Substitutions in a minibinder against replication protein RepA

The target was replication protein RepA from Euryarchaeota, with this sequence: MYQMWLYMEGVRLTPVRRAPSKHRKIKDIDEKDIRISLIGAVISKKDFEFILDDGTGQINVICEEDVDFKEGDLVRVVGRLFTDVVQAEIVKKVEDMDMDLYNSVYELIKEYF

The starting minibinder had this sequence: QELTEEDKETLREMREIIRREVEAFRAAEEEGEEEGESATTAFMNLLFDLALESLQRHRLRRRRR

In silico complex, binder last:
């Protein structure tokens, strides 16, 4: 409830220079998407890039920072979409996420947008 | 983890709430109070966070029974 009020009065609290990210599954990525949010497992990590697998597909993620995660970790990636890669702006480990519940909410909201 | 029948019923109830909130948002957008893809995306994210939080709370309550 309190969080909703902040969003509805929203942009006045902090300047927003970027389009907000869209929650996506890799299979549902739209070529016109500018900024997306993905959740998935790290299946191959190199210096500044890794492959993310969210159960619906795989996509390359390019990091601008060295982050503390390993292959097999569940991460959330927020970043800009280019052709077939995501240039990550945020990569964070996800702990205690019920992925069946997350996926159910994703499908429910997707029906309206 | 499989969704319980209680989870499915809760999702059905939440679908109706989301439908009503989306209709209200779109009506406000039409009146010029909210506009643009950024506002729509921010609203979607808020709905997403609230829905997920609500389902997680509901599921935890059921585990305590």
């Amino acid at each position: 409830m309190y969080q909703m009020w902040l969003y509805m009065e929203g942009v006045r609290l902090t300047p927003v220079r970027r389009a907000p990210s869209k929650h996506r599954k890799i299979k549902d990525i739209d070529e016109k998407d500018i900024r997306i949010s993905l959740i998935g497992a790290v299946i191959s990590k190199k210096d500044f890039e890794f492959i993310l697998d969210d159960g619906t597909g795989q996509i390359n993620v390019i990091c601008e920072e060295d982050v503390d995660f390993k292959e097999g970790d569940l991460v959330r990636v927020v970043g800009r979409l280019f052709t077939d890669v995501v240039q990550a702006e945020i990569v964070k480990k996800v702990e205690d996420m019920d992925m069946d519940l997350y996926n159910s909410v994703y499908e429910l909201i997707k029906e309206y947008f | 983890q499989e969704l319980t029948e209680e989870d499915k019923e809760t999702l059905r109830e939440m679908r109706e709430i989301i439908r009503r909130e989306v209709e209200a948002f779109r009506a406000a957008e039409e009146e010029g109070e909210e506009e643009g893809e950024s506002a729509t995306t921010a609203f979607m994210n808020l709905l997403f966070d609230l829905a997920l939080e609500s389902l997680q709370r509901h599921r935890l309550r059921r585990r305590r029974r």

All structures and binding effects described here, however plausible, were computed rather than measured.

The first variant carried R15T, in the binder's first helix, and its affinity was estimated to be lower than that of the starting design. The arginine had rested against target L108, formed a salt bridge with E111 and made a backbone hydrogen bond to Y112. Threonine is uncharged and probably too short for that role, although the variant could not be placed reliably on the target. The starting sequence remained the working design.

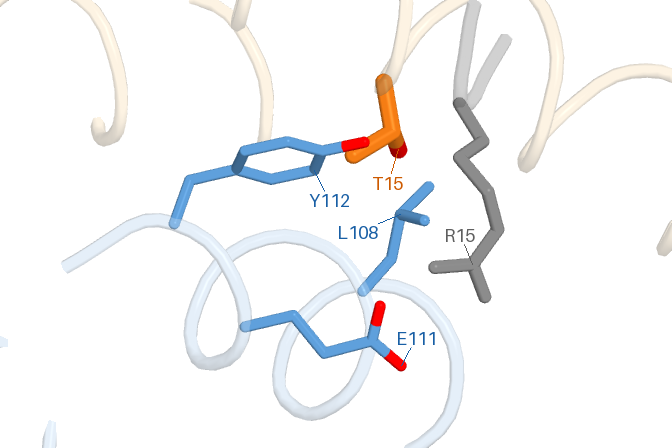
R15T laid onto the earlier design's pose, with the old side chain gray, the new one orange, and target L108, E111 and Y112 blue. The close-ups each come from a single predicted structure, whose polar contacts are dashed; a bond that most other predictions lack is treated as absent in the text.

In the A42L variant, altered in the second helix, the predicted interaction with the target was strengthened. Alanine had only grazed P20, in a target loop, whereas leucine packed against it, plausibly burying more of the nonpolar ring. Elsewhere, binder L3 gained contact with target D100, and binder R15 lost its backbone hydrogen bond. This became the working design.

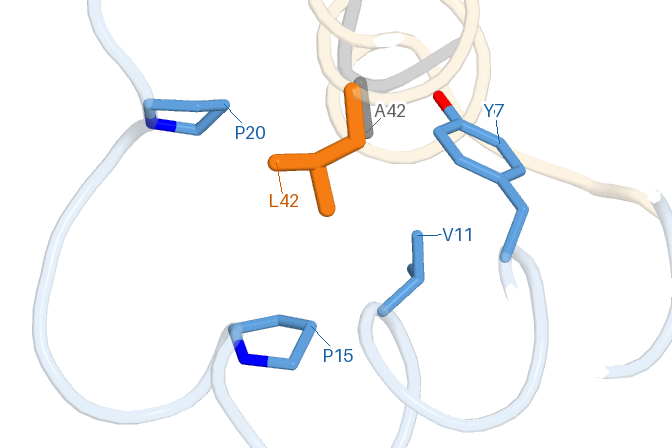
A42L with target Y7, V11, P15 and P20.

For the binder carrying R59S, the modelled association was on par with the working design. This second-helix position traded a salt bridge with target D98 for a hydrogen bond to the backbone of D96. The binder also shifted, gaining some contacts and losing others, which may have balanced out. R59 stayed.

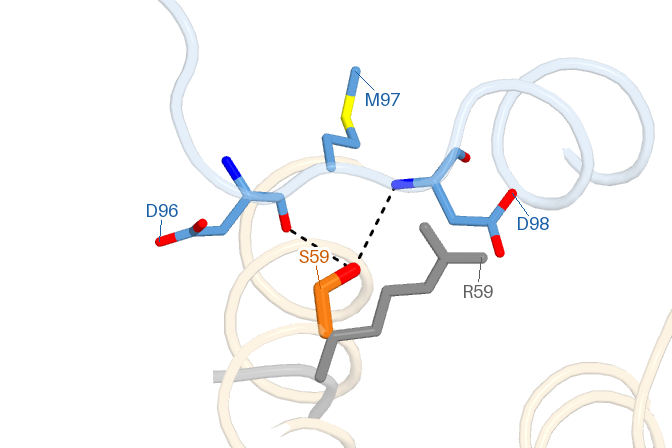
R59S with target D96, M97 and D98, the old binder laid onto the new pose.

The affinity of the variant combining L11I, R26L and T40S was estimated to be far lower than that of the working design. Binder L11 had touched target S104, binder R26 had hydrogen-bonded to the backbone of target Y112, and binder T40 had lain against target F113. A leucine side chain cannot make that hydrogen bond, but no trustworthy complex emerged and no single substitution could be blamed. All were dropped.

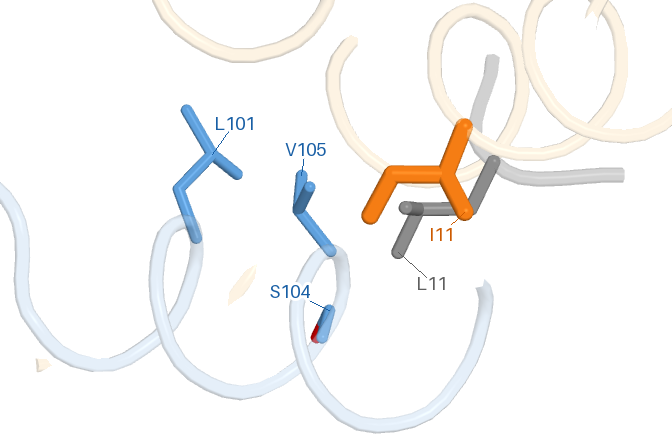
L11I with target L101, S104 and V105.

With M44W and L55I, both in the second helix, the computed interaction was weakened. Tryptophan kept methionine's contacts with target I109 and F113 while adding K22, K110 and a hydrogen bond to the H23 backbone. Isoleucine reached beyond target L101 to M97, Y102 and V105. However, the binder moved, pulling its V22 off target F113 and its F48 off target Y102 and V105. Those losses may have outweighed the local gains, and the pair was set aside.

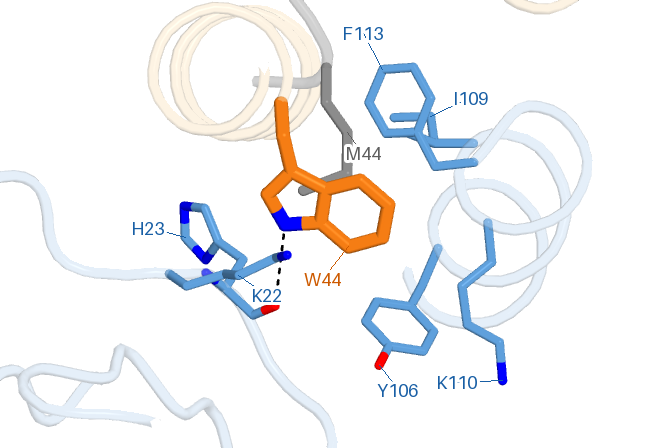
M44W with target K22, H23, Y106, I109, K110 and F113.

For the binder carrying M14L, L52I and H58F, the predicted association was level with the working design, which was retained. Binder position 14 stayed at the fringe of the interface, and position 58 made no lasting contact. Isoleucine at 52 kept target M97 and Y102 but lost L101. As the binder resettled, its D49 gained a salt bridge with target R76 while its L3 lost its packing, apparently part of an even exchange.

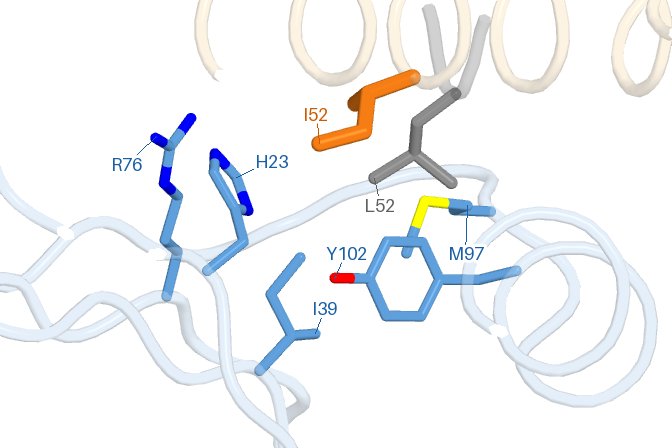
L52I with target I39, R76, M97 and Y102, the old binder laid onto the new pose.

The F48I variant's affinity was estimated to be lower than that of the working design. From the middle of the second helix, phenylalanine had spanned target H23, Y102, V105, Y106 and I109. The variant had no dependable bound structure, but with the neighboring residues unchanged, the smaller isoleucine probably left this surface underfilled. The variant was not kept.

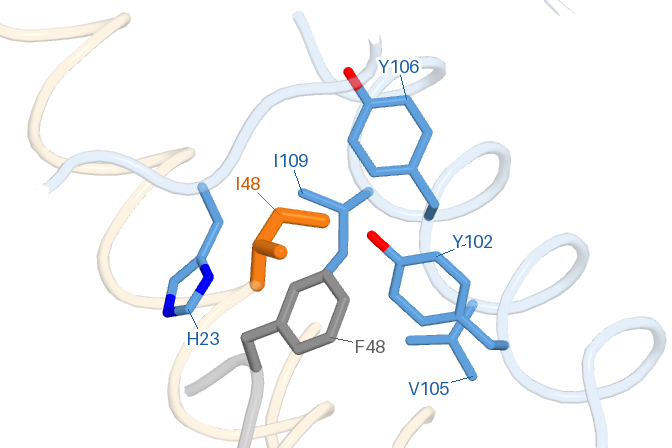
F48I with target H23, Y102, V105, Y106 and I109.

In the S38E variant, the predicted interaction was preserved. Early in the second helix, serine and glutamate both lay against target P20, and the new charge formed no salt bridge, which may explain the lack of benefit. Binder Q1 picked up a contact with target D98, but the working design did not change.

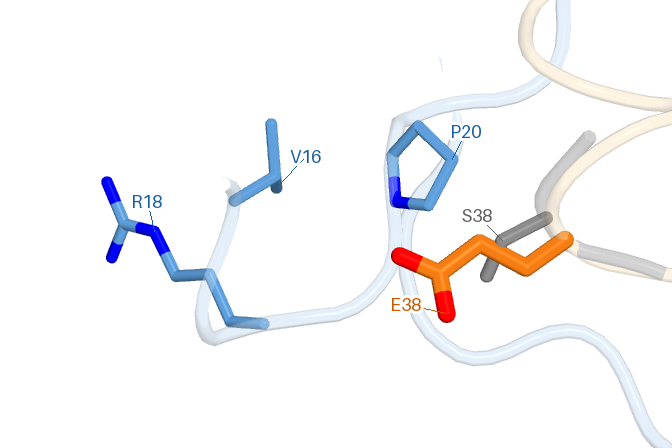
S38E with target V16, R18 and P20.

For the binder carrying N45S, association was predicted to be disfavored relative to the working design. This second-helix asparagine had hydrogen-bonded to the backbone of target S21. Serine is also polar but may be too short to reach that loop, although the model was too uncertain to show it. N45 was retained.

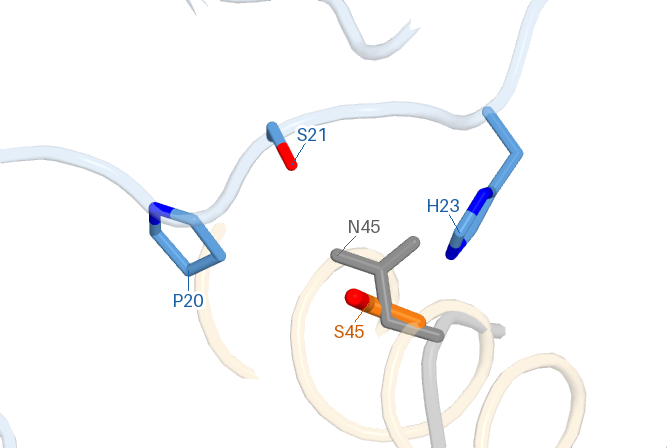
N45S with target P20, S21 and H23.

The F48T variant's affinity was estimated to be far below that of the working design, and it was discarded. No reliable placement was found. Threonine is smaller and more polar than isoleucine, so the steeper fall suggested that the surface around target Y102, V105, Y106 and I109 needed nonpolar cover from the binder.

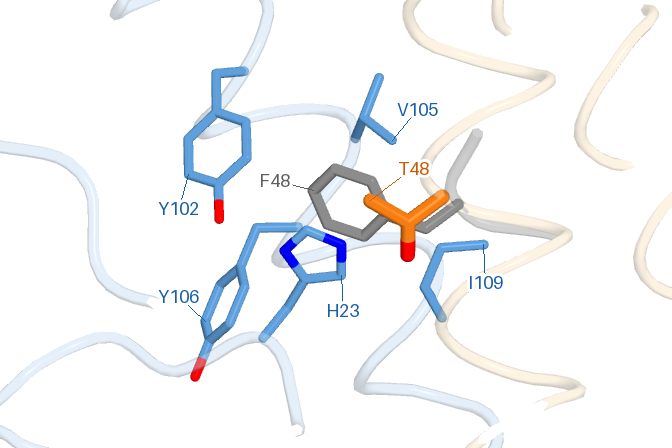
F48T with target H23, Y102, V105, Y106 and I109.

In the variant with L3F, T40A and L42F, the computed interaction was greatly weakened. L3, in the binder's opening loop, had contacted target D100 and L101, while binder T40 and L42 had met target F113 and P20, respectively. The rings may have fitted poorly, or alanine may have left a gap, but without a credible structure the cause stayed unresolved. None was carried forward.

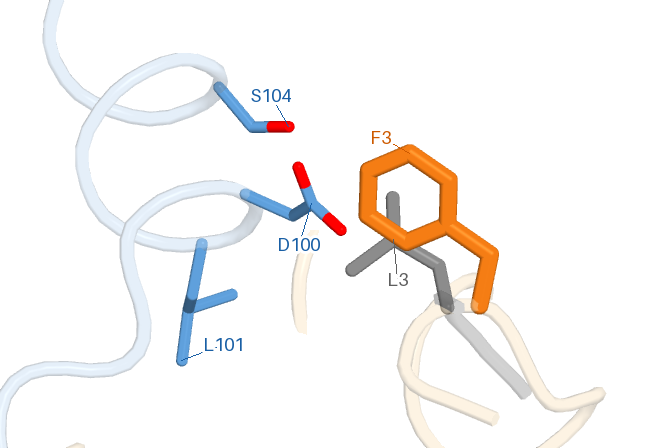
L3F with target D100, L101 and S104.

For the binder carrying M44W, F48I and L52I, association was predicted to be favored over the working design. Where methionine had touched only target I109 and F113, tryptophan also covered K22, H23, Y106 and K110 and hydrogen-bonded to the H23 backbone. Binder I48 kept just target H23 and Y106, while binder I52 exchanged target L101 for I39. The binder shifted, bringing its L11 onto target L101 and its M14 onto target V105.

Each substitution had appeared before without an improvement. They lie on successive turns of one helix, so a larger residue at 44 may have fitted best with a smaller one at 48, the tryptophan supplying cover that phenylalanine once gave. The three entered the working design together.

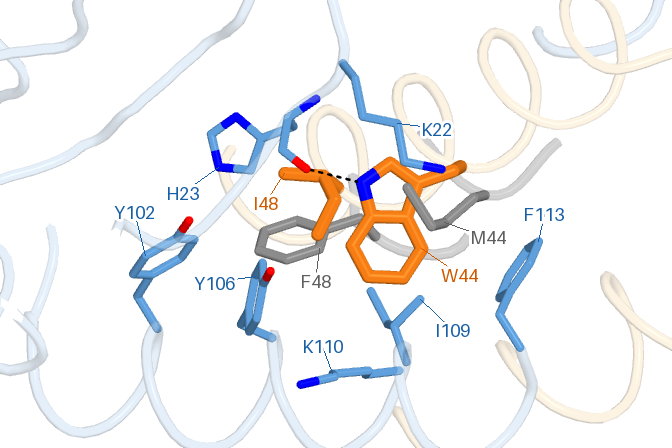
M44W and F48I with target K22, H23, Y102, Y106, I109, K110 and F113.

The affinity of the variant with R26I and L60R was estimated to be lower than that of the new working design. In the first helix, isoleucine gave up arginine's hydrogen bond to the backbone of target Y112 and found no stable contact in its place. Late in the second helix, R60 simply leaned on target D96, as leucine had, and the binder changed position. The pair was rejected.

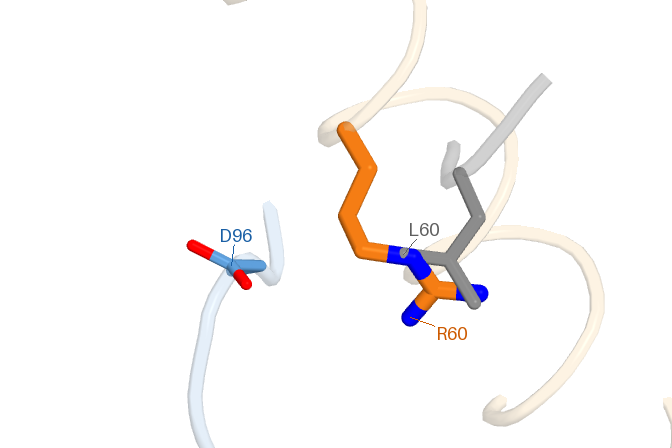
L60R with target D96.

With L60R alone, the predicted interaction was strengthened. This time arginine added a salt bridge to its packing against target D96, a plausible advantage over leucine beside an acidic loop, although binder L42 lost contact with target P20. The comparison pointed to R26I as the liability in the previous variant, probably through the lost hydrogen bond. L60R joined the working design.

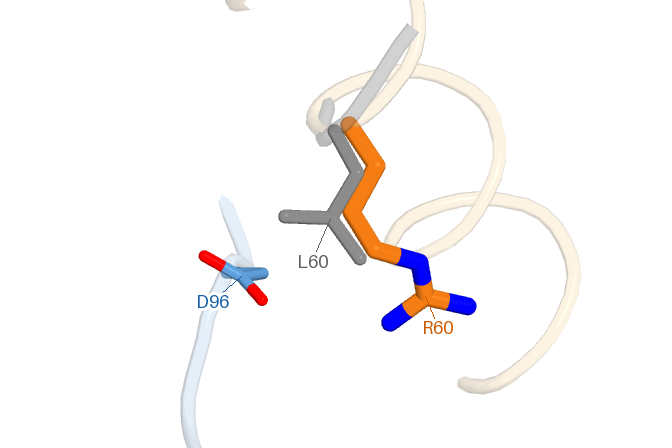
L60R beside target D96.

For the binder carrying A39E, the modelled association was strongly disfavored relative to the working design. Neither residue at this second-helix position made sustained contact with the target, and the only loss was between binder L3 and target L101. The contacts did not explain so large an effect. A39 stayed.

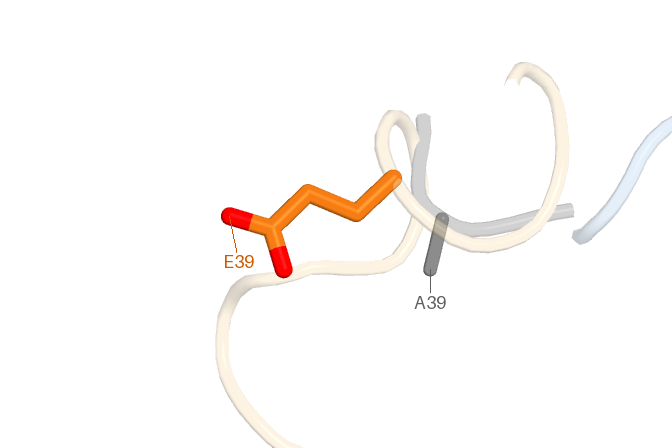
A39E, the old binder laid onto the new pose, with no target residue near enough to draw.

The affinity of the variant with D7E and L55I was estimated to be higher than that of the working design. In the first helix, position 7 moved its packing from target L101 to D98, remaining near that like charge. Position 55 kept target L101 and Y102 and swapped V105 for D98. Binder T10 and L11 gained contacts with target L101 and V105, respectively, so closer seating of the first helix may have helped. Neither substitution could be credited alone, and both were adopted.

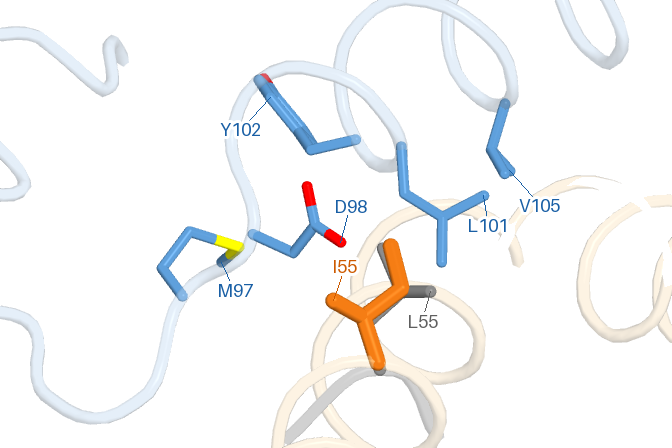
L55I with target M97, D98, L101, Y102 and V105.

In the T41D variant, the computed interaction was preserved. From the second helix, aspartate kept threonine's contact with target K22 and added a salt bridge to it. Such a pair may only repay the cost of stripping water from its charges. The working design kept T41.

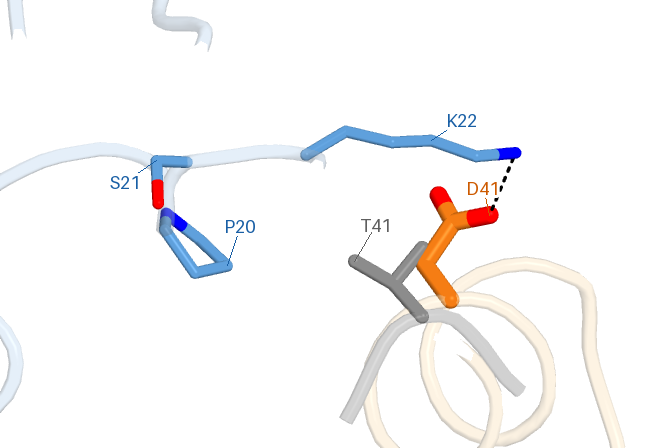
T41D with target P20, S21 and K22.

For the binder carrying S38E, A51S and H58F, all in the second helix, the expected association was on par with the working design. Binder E38 and F58 made new contacts with target P20 and L101, respectively, while serine at 51, like alanine, only brushed target V105 and I109. Losses elsewhere, including binder I48 from target Y106 and binder I52 from target I39, may have cancelled the gains. These substitutions were not adopted.

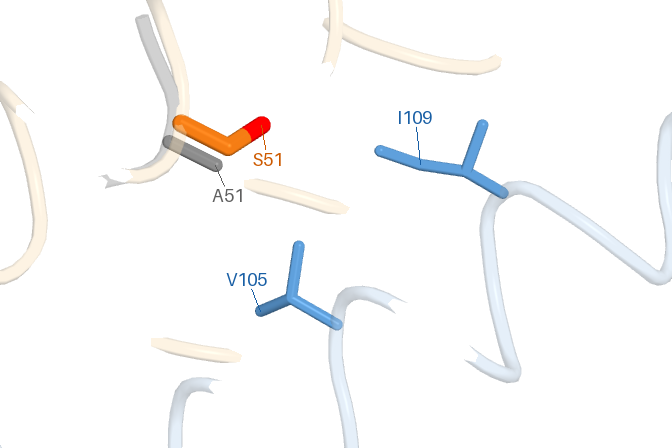
A51S with target V105 and I109.

The best design overall therefore carried D7E, A42L, M44W, F48I, L52I, L55I and L60R. It was predicted to bind far better than the start, with a confidently modelled interface, and had this sequence: QELTEEEKETLREMREIIRREVEAFRAAEEEGEEEGESATTLFWNLLIDLAIESIQRHRRRRRRR

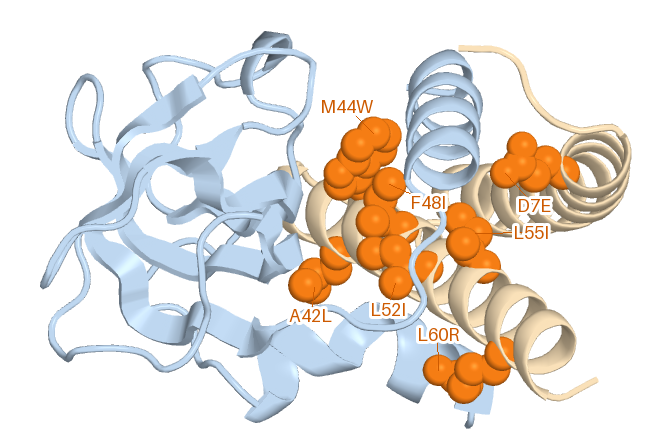
The whole final complex, with the target pale blue, the binder pale orange and the side chains that differ from the start as orange spheres.

So what did this target want from a binder? The predictions favored nonpolar cover along the target helix from L101 to Y112 and on the adjoining F113. The binder's second helix supplied it with a large aromatic residue at 44 and branched aliphatic residues at 48, 52 and 55, supported by F43 and L47 and by L11, M14, I18 and V22 from the first helix. Positions 44, 48 and 52 were favored as a set.

Around that core, the predictions favored polar side chains with enough reach: binder R26 for the backbone of target Y112, binder N45 for the backbone of target S21 and H23, and binder R60 for the charge of target D96. Arginine was also preferred to threonine at binder position 15.

They argued against shortening binder residues 15, 26 or 45, putting a small polar residue at 48, shrinking 48 without changing its neighbors, or placing glutamate at 39. An added contact or salt bridge often brought no predicted gain, so each substitution had to be judged by what happened across the whole interface.